Student: The target is a bacterial hydrogenase 2 maturation protease: MVNLEKVLVLGIGNYLMGDEGVGVHCIHKLKKIKLPDNVEVVDGGTGGFHLLSYLSDNKIIIMIDATMDGKEEGQVCVIQPKFASDFPRALSAHDIGLRDLVESAVITGKLPKIYLIVISISSVQNMEINLSLKVNNSIPVVIDKVKEIIEFIHNSAG

The starting minibinder has 63 residues: MRPKSLKEALRAFAAAAREHGVTGLDPDTVTIEEALELLEDDDFDLPESARRDFYDFLRIFQA

Folding the sequences together gives this model.
């Protein structure tokens, strides 16, 4: 049996701000799905100080977050950033200091391998619990991407 | 962004409760006590970070 590297699936978002909460909604559904024993699923919320520990304590992270990048709402992309500049500036995690933390981790040689799943959203104007239809419909796509990445990681350990 | 007032927080909480199967809370009349009681209910299936955020915010007004 192959010893599998631990994988953290981390969702970031503000549940109170509509589509900015999509990462949290994805985590909520992922916690109800059977995943391999080496996978931990964490609702990171708005992150804050917890981002530092997630980055320092884990070698592989699948991160889920919203981005206001001008693409059609609900579009899902996967990015494998290696430097702070590879992270989209319009991530919701940007507001909580992700780039600064990543920059520190790169300098010290401690940056984990990150698979960043981004969901394109529009600007959120009011406090809103519900996801827009297009963003809500992205959740199954995101879940499939998480499973694909987990399988890819497993096969690469191989 | 966090709720700017108790009323905004309680309206958001009632909306969240409705999304997760609890339909008996009126967003205009729900009380802190009702919200906190539901937040402690193990069967209330709210995302963990949202539960923590609501609880932290509402506790300010309980004291």
């Amino acid at each position: 049996m192959v010893n599998l590297e631990k994988v953290l699936v981390l969702g970031i978002g503000n549940y109170l701000m509509g589509d900015e909460g999509v990462g949290v909604h994805c985590i909520h559904k992922l916690k109800k799905i059977k995943l391999p024993d080496n996978v931990e699923v964490v609702d990171g919320g708005t992150g804050g100080f917890h981002l530092l520990s997630y980055l320092s304590d884990n070698k592989i992270i699948i991160m889920i977050d919203a981005t206001m990048d001008g693409k059609e709402e609900g579009q899902v992309c996967v990015i494998q950033p290696k430097f702070a500049s590879d992270f989209p500036r319009a991530l919701s995690a940007h507001d909580i200091g992700l780039r600064d933390l990543v920059e520190s981790a790169v300098i010290t040689g401690k940056l984990p391998k990150i698979y960043l799943i981004v969901i394109s959203i529009s600007s959120v104007q009011n406090m809103e619990i519900n996801l827009s239809l297009k963003v809500n419909n992205s959740i199954p796509v995101v879940i499939d991407k998480v499973k694909e990445i987990i399988e890819f990681i497993h096969n690469s350990a191989g | 962004m966090r709720p700017k007032s108790l009323k905004e927080a309680l309206r958001a909480f009632a909306a969240a409760a409705r999304e997760h199967g609890v339909t008996g809370l009126d967003p205009d009349t729900v009380t802190i006590e009702e919200a906190l009681e539901l937040l402690e209910d193990d069967d209330f299936d709210l995302p963990e970070s949202a539960r923590r955020d609501f609880y932290d915010f509402l506790r300010i007004f309980q004291a």

Where do they meet?

Tutor: The binder's N-terminal loop and helix 1 lie against target loops carrying Y15, L16, M17, M127 and I129. Binder residues 45 to 50, leading into helix 3, meet target Y15, V24, H28, K31, K32 and D43. All structures and effects here are computed, not measured in experiments.

Student: With the start as our working design, what does E19Q/P47T do?

Tutor: Predicted binding is much weaker. Binder E19 originally touches target N130, and P47 nestles against target Y15, V24 and H28. The mutant has no reliable pose, but threonine may suit that largely nonpolar patch less than proline's rigid ring does.

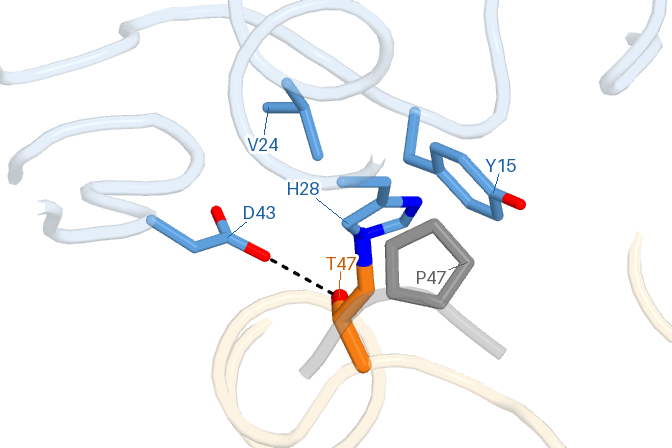
P47T beside target Y15, V24, H28 and D43, with the old side chain gray, the new one orange and target residues blue. Each close-up shows one of several predicted models, with close polar atoms joined by dashes; the text counts only contacts that most of the models share.

Student: And E19R/E48F?

Tutor: It underperforms badly in silico, with no dependable placement. Phenylalanine cannot keep binder E48's salt bridge to target K31, though the arginine may share the blame.

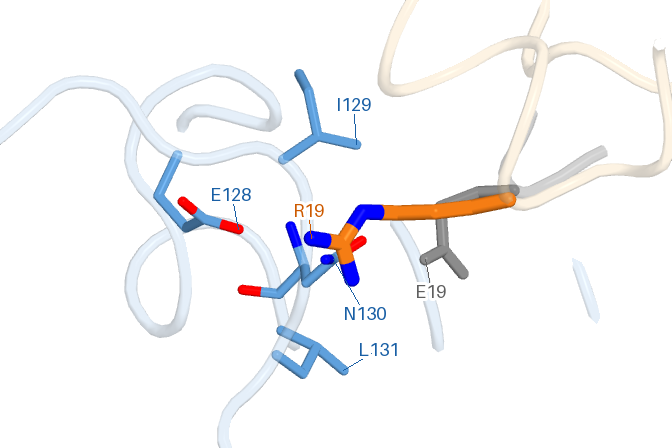
E19R overlaid on the earlier pose, near target E128, I129 and N130.

Student: What about E8I/F54L?

Tutor: This pair is predicted to weaken binding. Binder E8 rests on target M127, and F54 on target L16. Leucine may cover less surface than the ring, but the new contacts are uncertain.

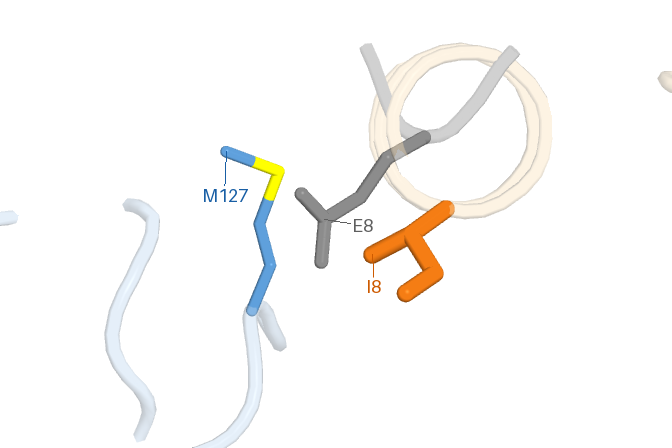
E8I beside target M127.

Student: How does A12L/E19K fare?

Tutor: Predicted binding is much stronger, making this the working design. Binder A12 only grazes target M127 and I129, whereas leucine packs against both, plausibly filling a hydrophobic gap. Binder residue 19 switches from target N130 to H25, and binder E8 loses its packing on M127. Either mutation could supply the gain.

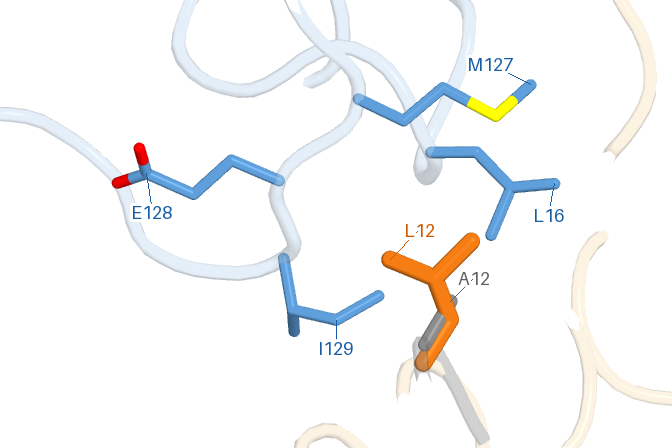
A12L among target L16, M127, E128 and I129.

Student: What happens with M1Y/P47V?

Tutor: It is predicted to be very damaging. Binder M1 lies against target M17 and M127, and P47 against the Y15 patch, but the mutant cannot be placed with confidence. Valine is nonpolar, so proline's shape may matter, unless tyrosine is responsible.

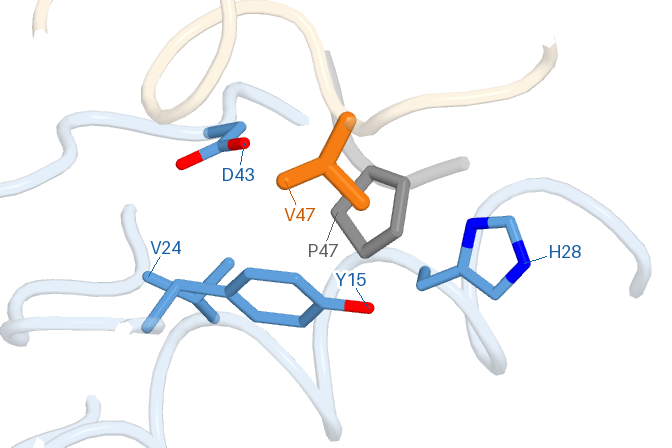
P47V near target Y15, V24, H28 and D43.

Student: And E48D/S49K?

Tutor: Predicted binding is far weaker. Binder S49 hydrogen-bonds to target D43 through both backbone and side chain, and binder E48 adds a backbone bond. Lysine might seem a natural partner for D43, yet no convincing pose emerges, perhaps for lack of room.

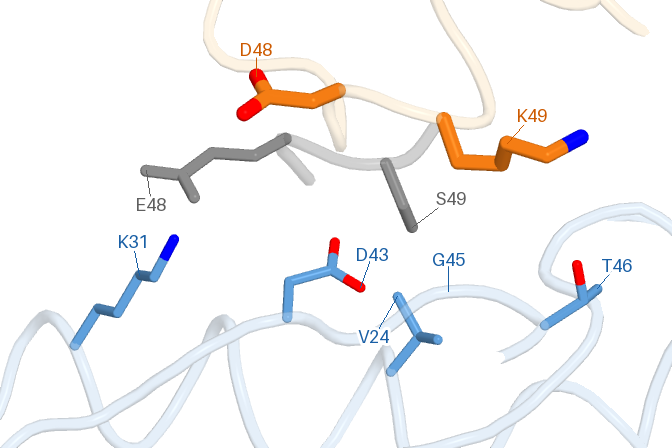
S49K and E48D near target V24, K31 and D43.

Student: What of A15V/S49H?

Tutor: This mutant also underperforms heavily in silico, and its pose is unresolved. Both mutations enlarge small contact residues, A15 against target I129 and S49 against target D43, so crowding is plausible at either.

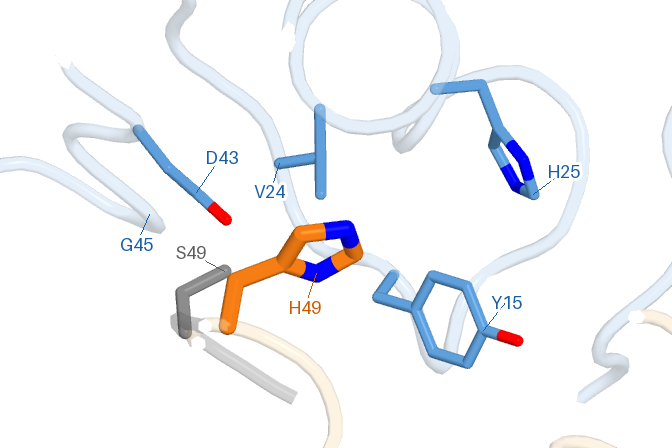
S49H overlaid on the earlier pose, near target Y15, V24 and D43.

Student: How about P47D/S49W?

Tutor: It is predicted to weaken binding greatly. No trustworthy pose shows why, but aspartate would bring charge to the target's Y15 patch, and tryptophan would add considerable bulk beside target D43.

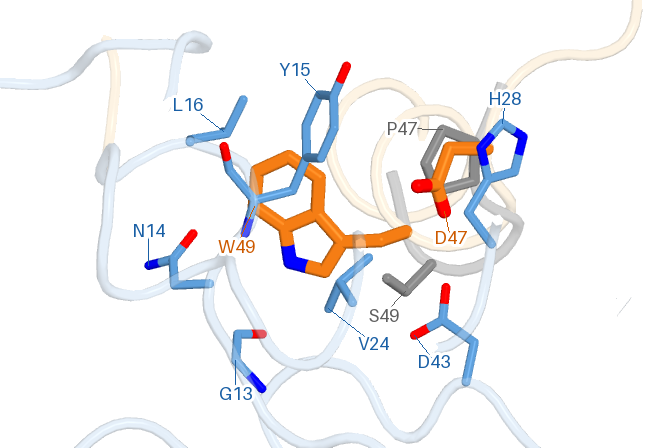
S49W and P47D overlaid on the earlier pose, near target Y15, V24, H28 and D43.

Student: What does M1R/D53M do?

Tutor: It outperforms the working design in silico and takes its place. Binder residue 1 trades packing on target M17 and M127 for a salt bridge to target E20. Binder D53 has no steady partner, whereas methionine reaches target L16. Both changes match the local chemistry, and their contributions cannot be separated.

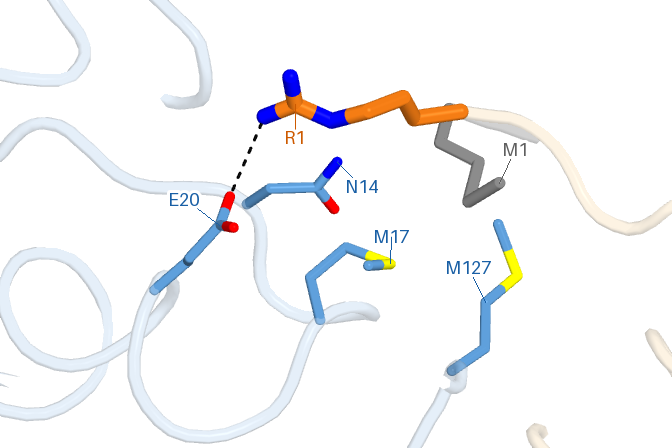
M1R near target N14, M17, E20 and M127.

Student: And L12F/L46F?

Tutor: Predicted binding is weaker. Binder L12 spans target M127, E128 and I129, while phenylalanine keeps only M127, and binder K19 loses target H25. Residue 46 touches target Y15 either way, which suggests the trouble is a poorly fitting ring at 12.

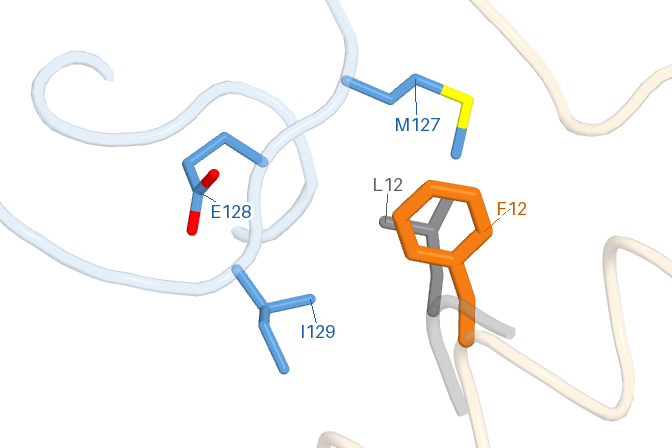
L12F beside target M127, E128 and I129.

Student: What about E48Q/S49N?

Tutor: The pair is predicted to be severely damaging. Binder residue 48 makes only glancing contact before and after in this comparison. N49 keeps the backbone bond to target D43 and presses against D43 and G45, but lacks serine's side-chain hydrogen bond, which may be the costly loss.

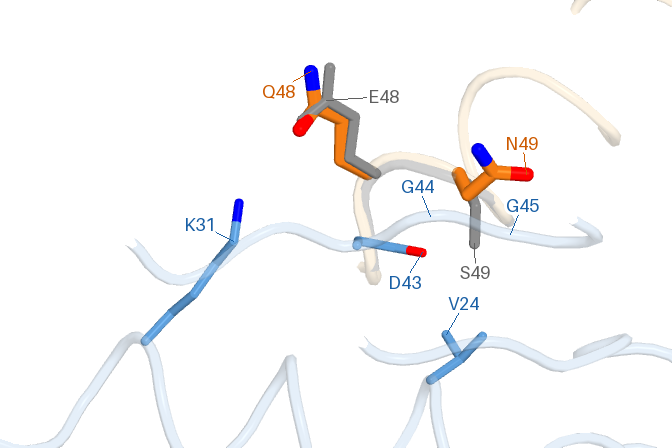
S49N and E48Q near target K31, D43 and G45.

Student: How does P3F/S49Y compare?

Tutor: Predicted binding is much weaker. Binder residue 3 still touches target L16 and M127, but Y49 gives up both bonds to target D43 and lies against N14 and T46. Binder D45 also loses a hydrogen bond to target H28 and its salt bridge to K32, suggesting that the disturbance spreads.

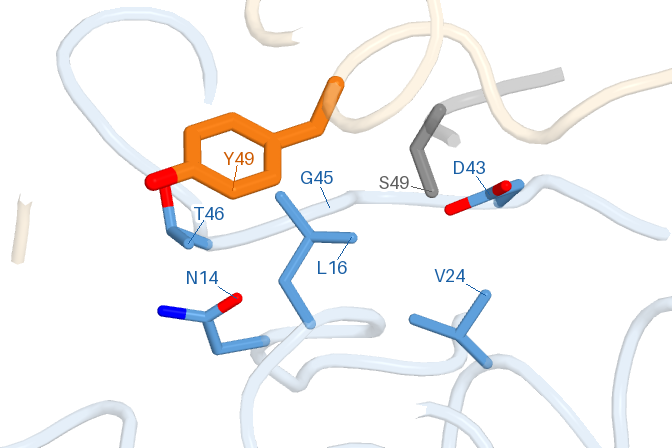
S49Y near target N14, D43, G45 and T46.

Student: And A9L/L25V?

Tutor: It is predicted to be advantageous and becomes the working design. Neither position touches the target steadily, before or after, so direct contacts don't explain it. Elsewhere, binder R11 gains a hydrogen bond to target M127's backbone and binder D45 a backbone bond to target H28, while binder P3 leaves target L16. The fold may settle differently.

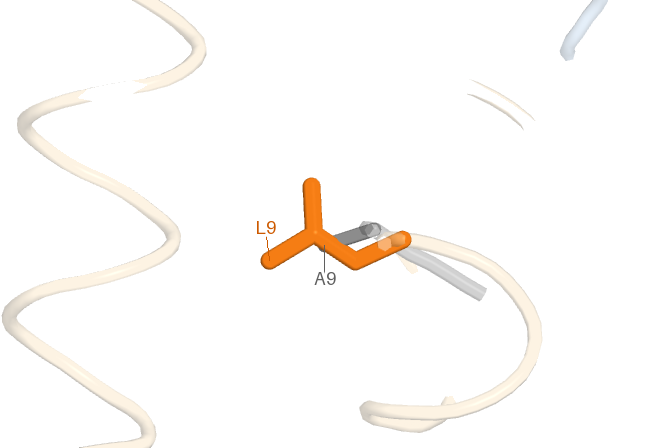
A9L, with no target residue close enough to draw.

Student: How about E48H/S49R?

Tutor: It is predicted to weaken binding sharply. In the working design, binder E48 and S49 both hydrogen-bond to target D43, but the mutant's placement is too uncertain to give new contacts. Arginine, like lysine, has a charge complementary to D43, yet is probably too long to bond where serine does.

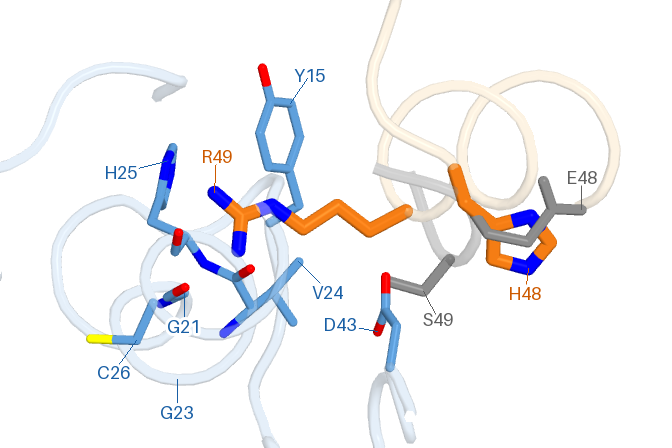
S49R and E48H overlaid on the earlier pose, near target Y15, V24, H25 and D43.

Student: What happens with E8S/P47I?

Tutor: It underperforms by a wide margin in silico. Binder residue 8 loses only a faint contact with target M127, and I47 still meets target Y15, V24 and H28. However, the binder's helix 1 contacts rearrange: R11 loses target M127, A16 loses target Y15, and K19 moves from target H25 to I129. Proline may help set the binder's overall seating.

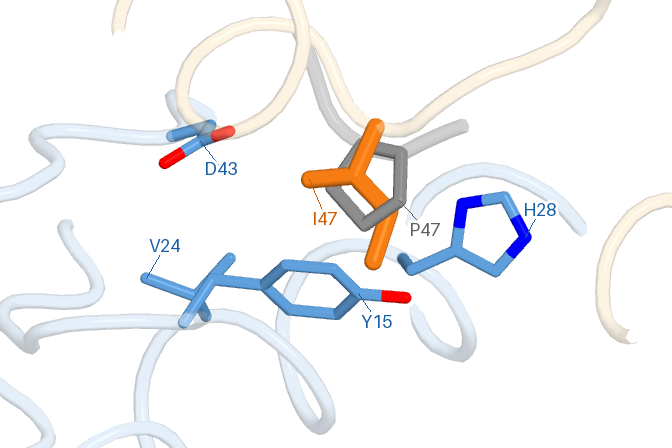
P47I beside target Y15, V24, H28 and D43.

Student: And M53V/F57L?

Tutor: The pair is predicted to be tolerated, with binding about the same, so the working design keeps M53 and F57. Valine still rests against target L16, while leucine only brushes it where phenylalanine packs more fully. Binder E48 regains its salt bridge to target K31, which might offset the lighter contact.

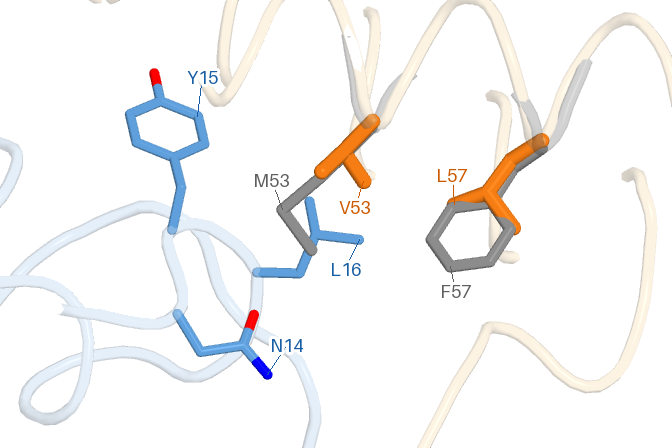
M53V and F57L near target N14, Y15 and L16.

Student: Which design ranks highest overall?

Tutor: The one carrying M1R/A9L/A12L/E19K/L25V/D53M, with a confidently modelled interface and much stronger predicted binding than the start: RRPKSLKELLRLFAAAARKHGVTGVDPDTVTIEEALELLEDDDFDLPESARRMFYDFLRIFQA

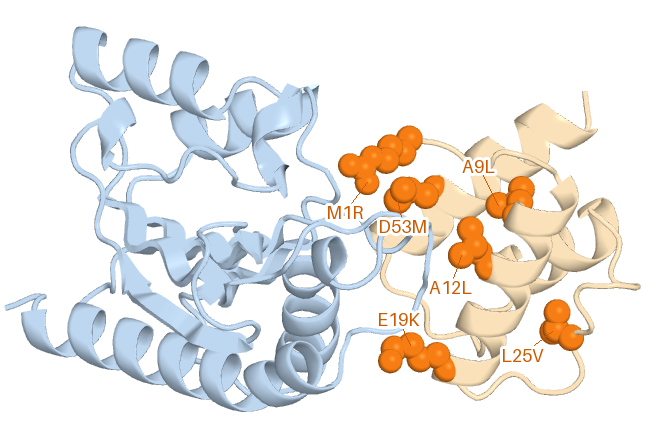
The whole final complex, with the target pale blue, the binder pale orange and the side chains that differ from the start as orange spheres.

Student: So what does this target want from a binder?

Tutor: Most consistently, the predictions favor proline at binder position 47, against target Y15, V24 and H28, and serine at 49, hydrogen-bonded to target D43. Every mutant replacing either underperforms heavily in silico, although each carries a second mutation. Nearby, binder D45 offers an acidic partner to target H28 and K32, and binder E48 adds a backbone bond to target D43.

Along helix 1, they favor leucine at 12 against target M127 and I129, together with lysine at 19 by target H25, while 15 and 16 remain small alanines. Arginine at 1 for target E20 is favored together with a nonpolar residue at 53 for target L16. Binder F54 and F57 also cover L16, though smaller nonpolar residues at 53 and 57 are predicted to be tolerated. The binder's L9 and V25 pair seems to help indirectly.

The predictions argue against enlarging S49, even with a positive charge, and against replacing P47, even with another nonpolar residue. More tentatively, they disfavor putting an aromatic ring at 12 or removing the one at 54.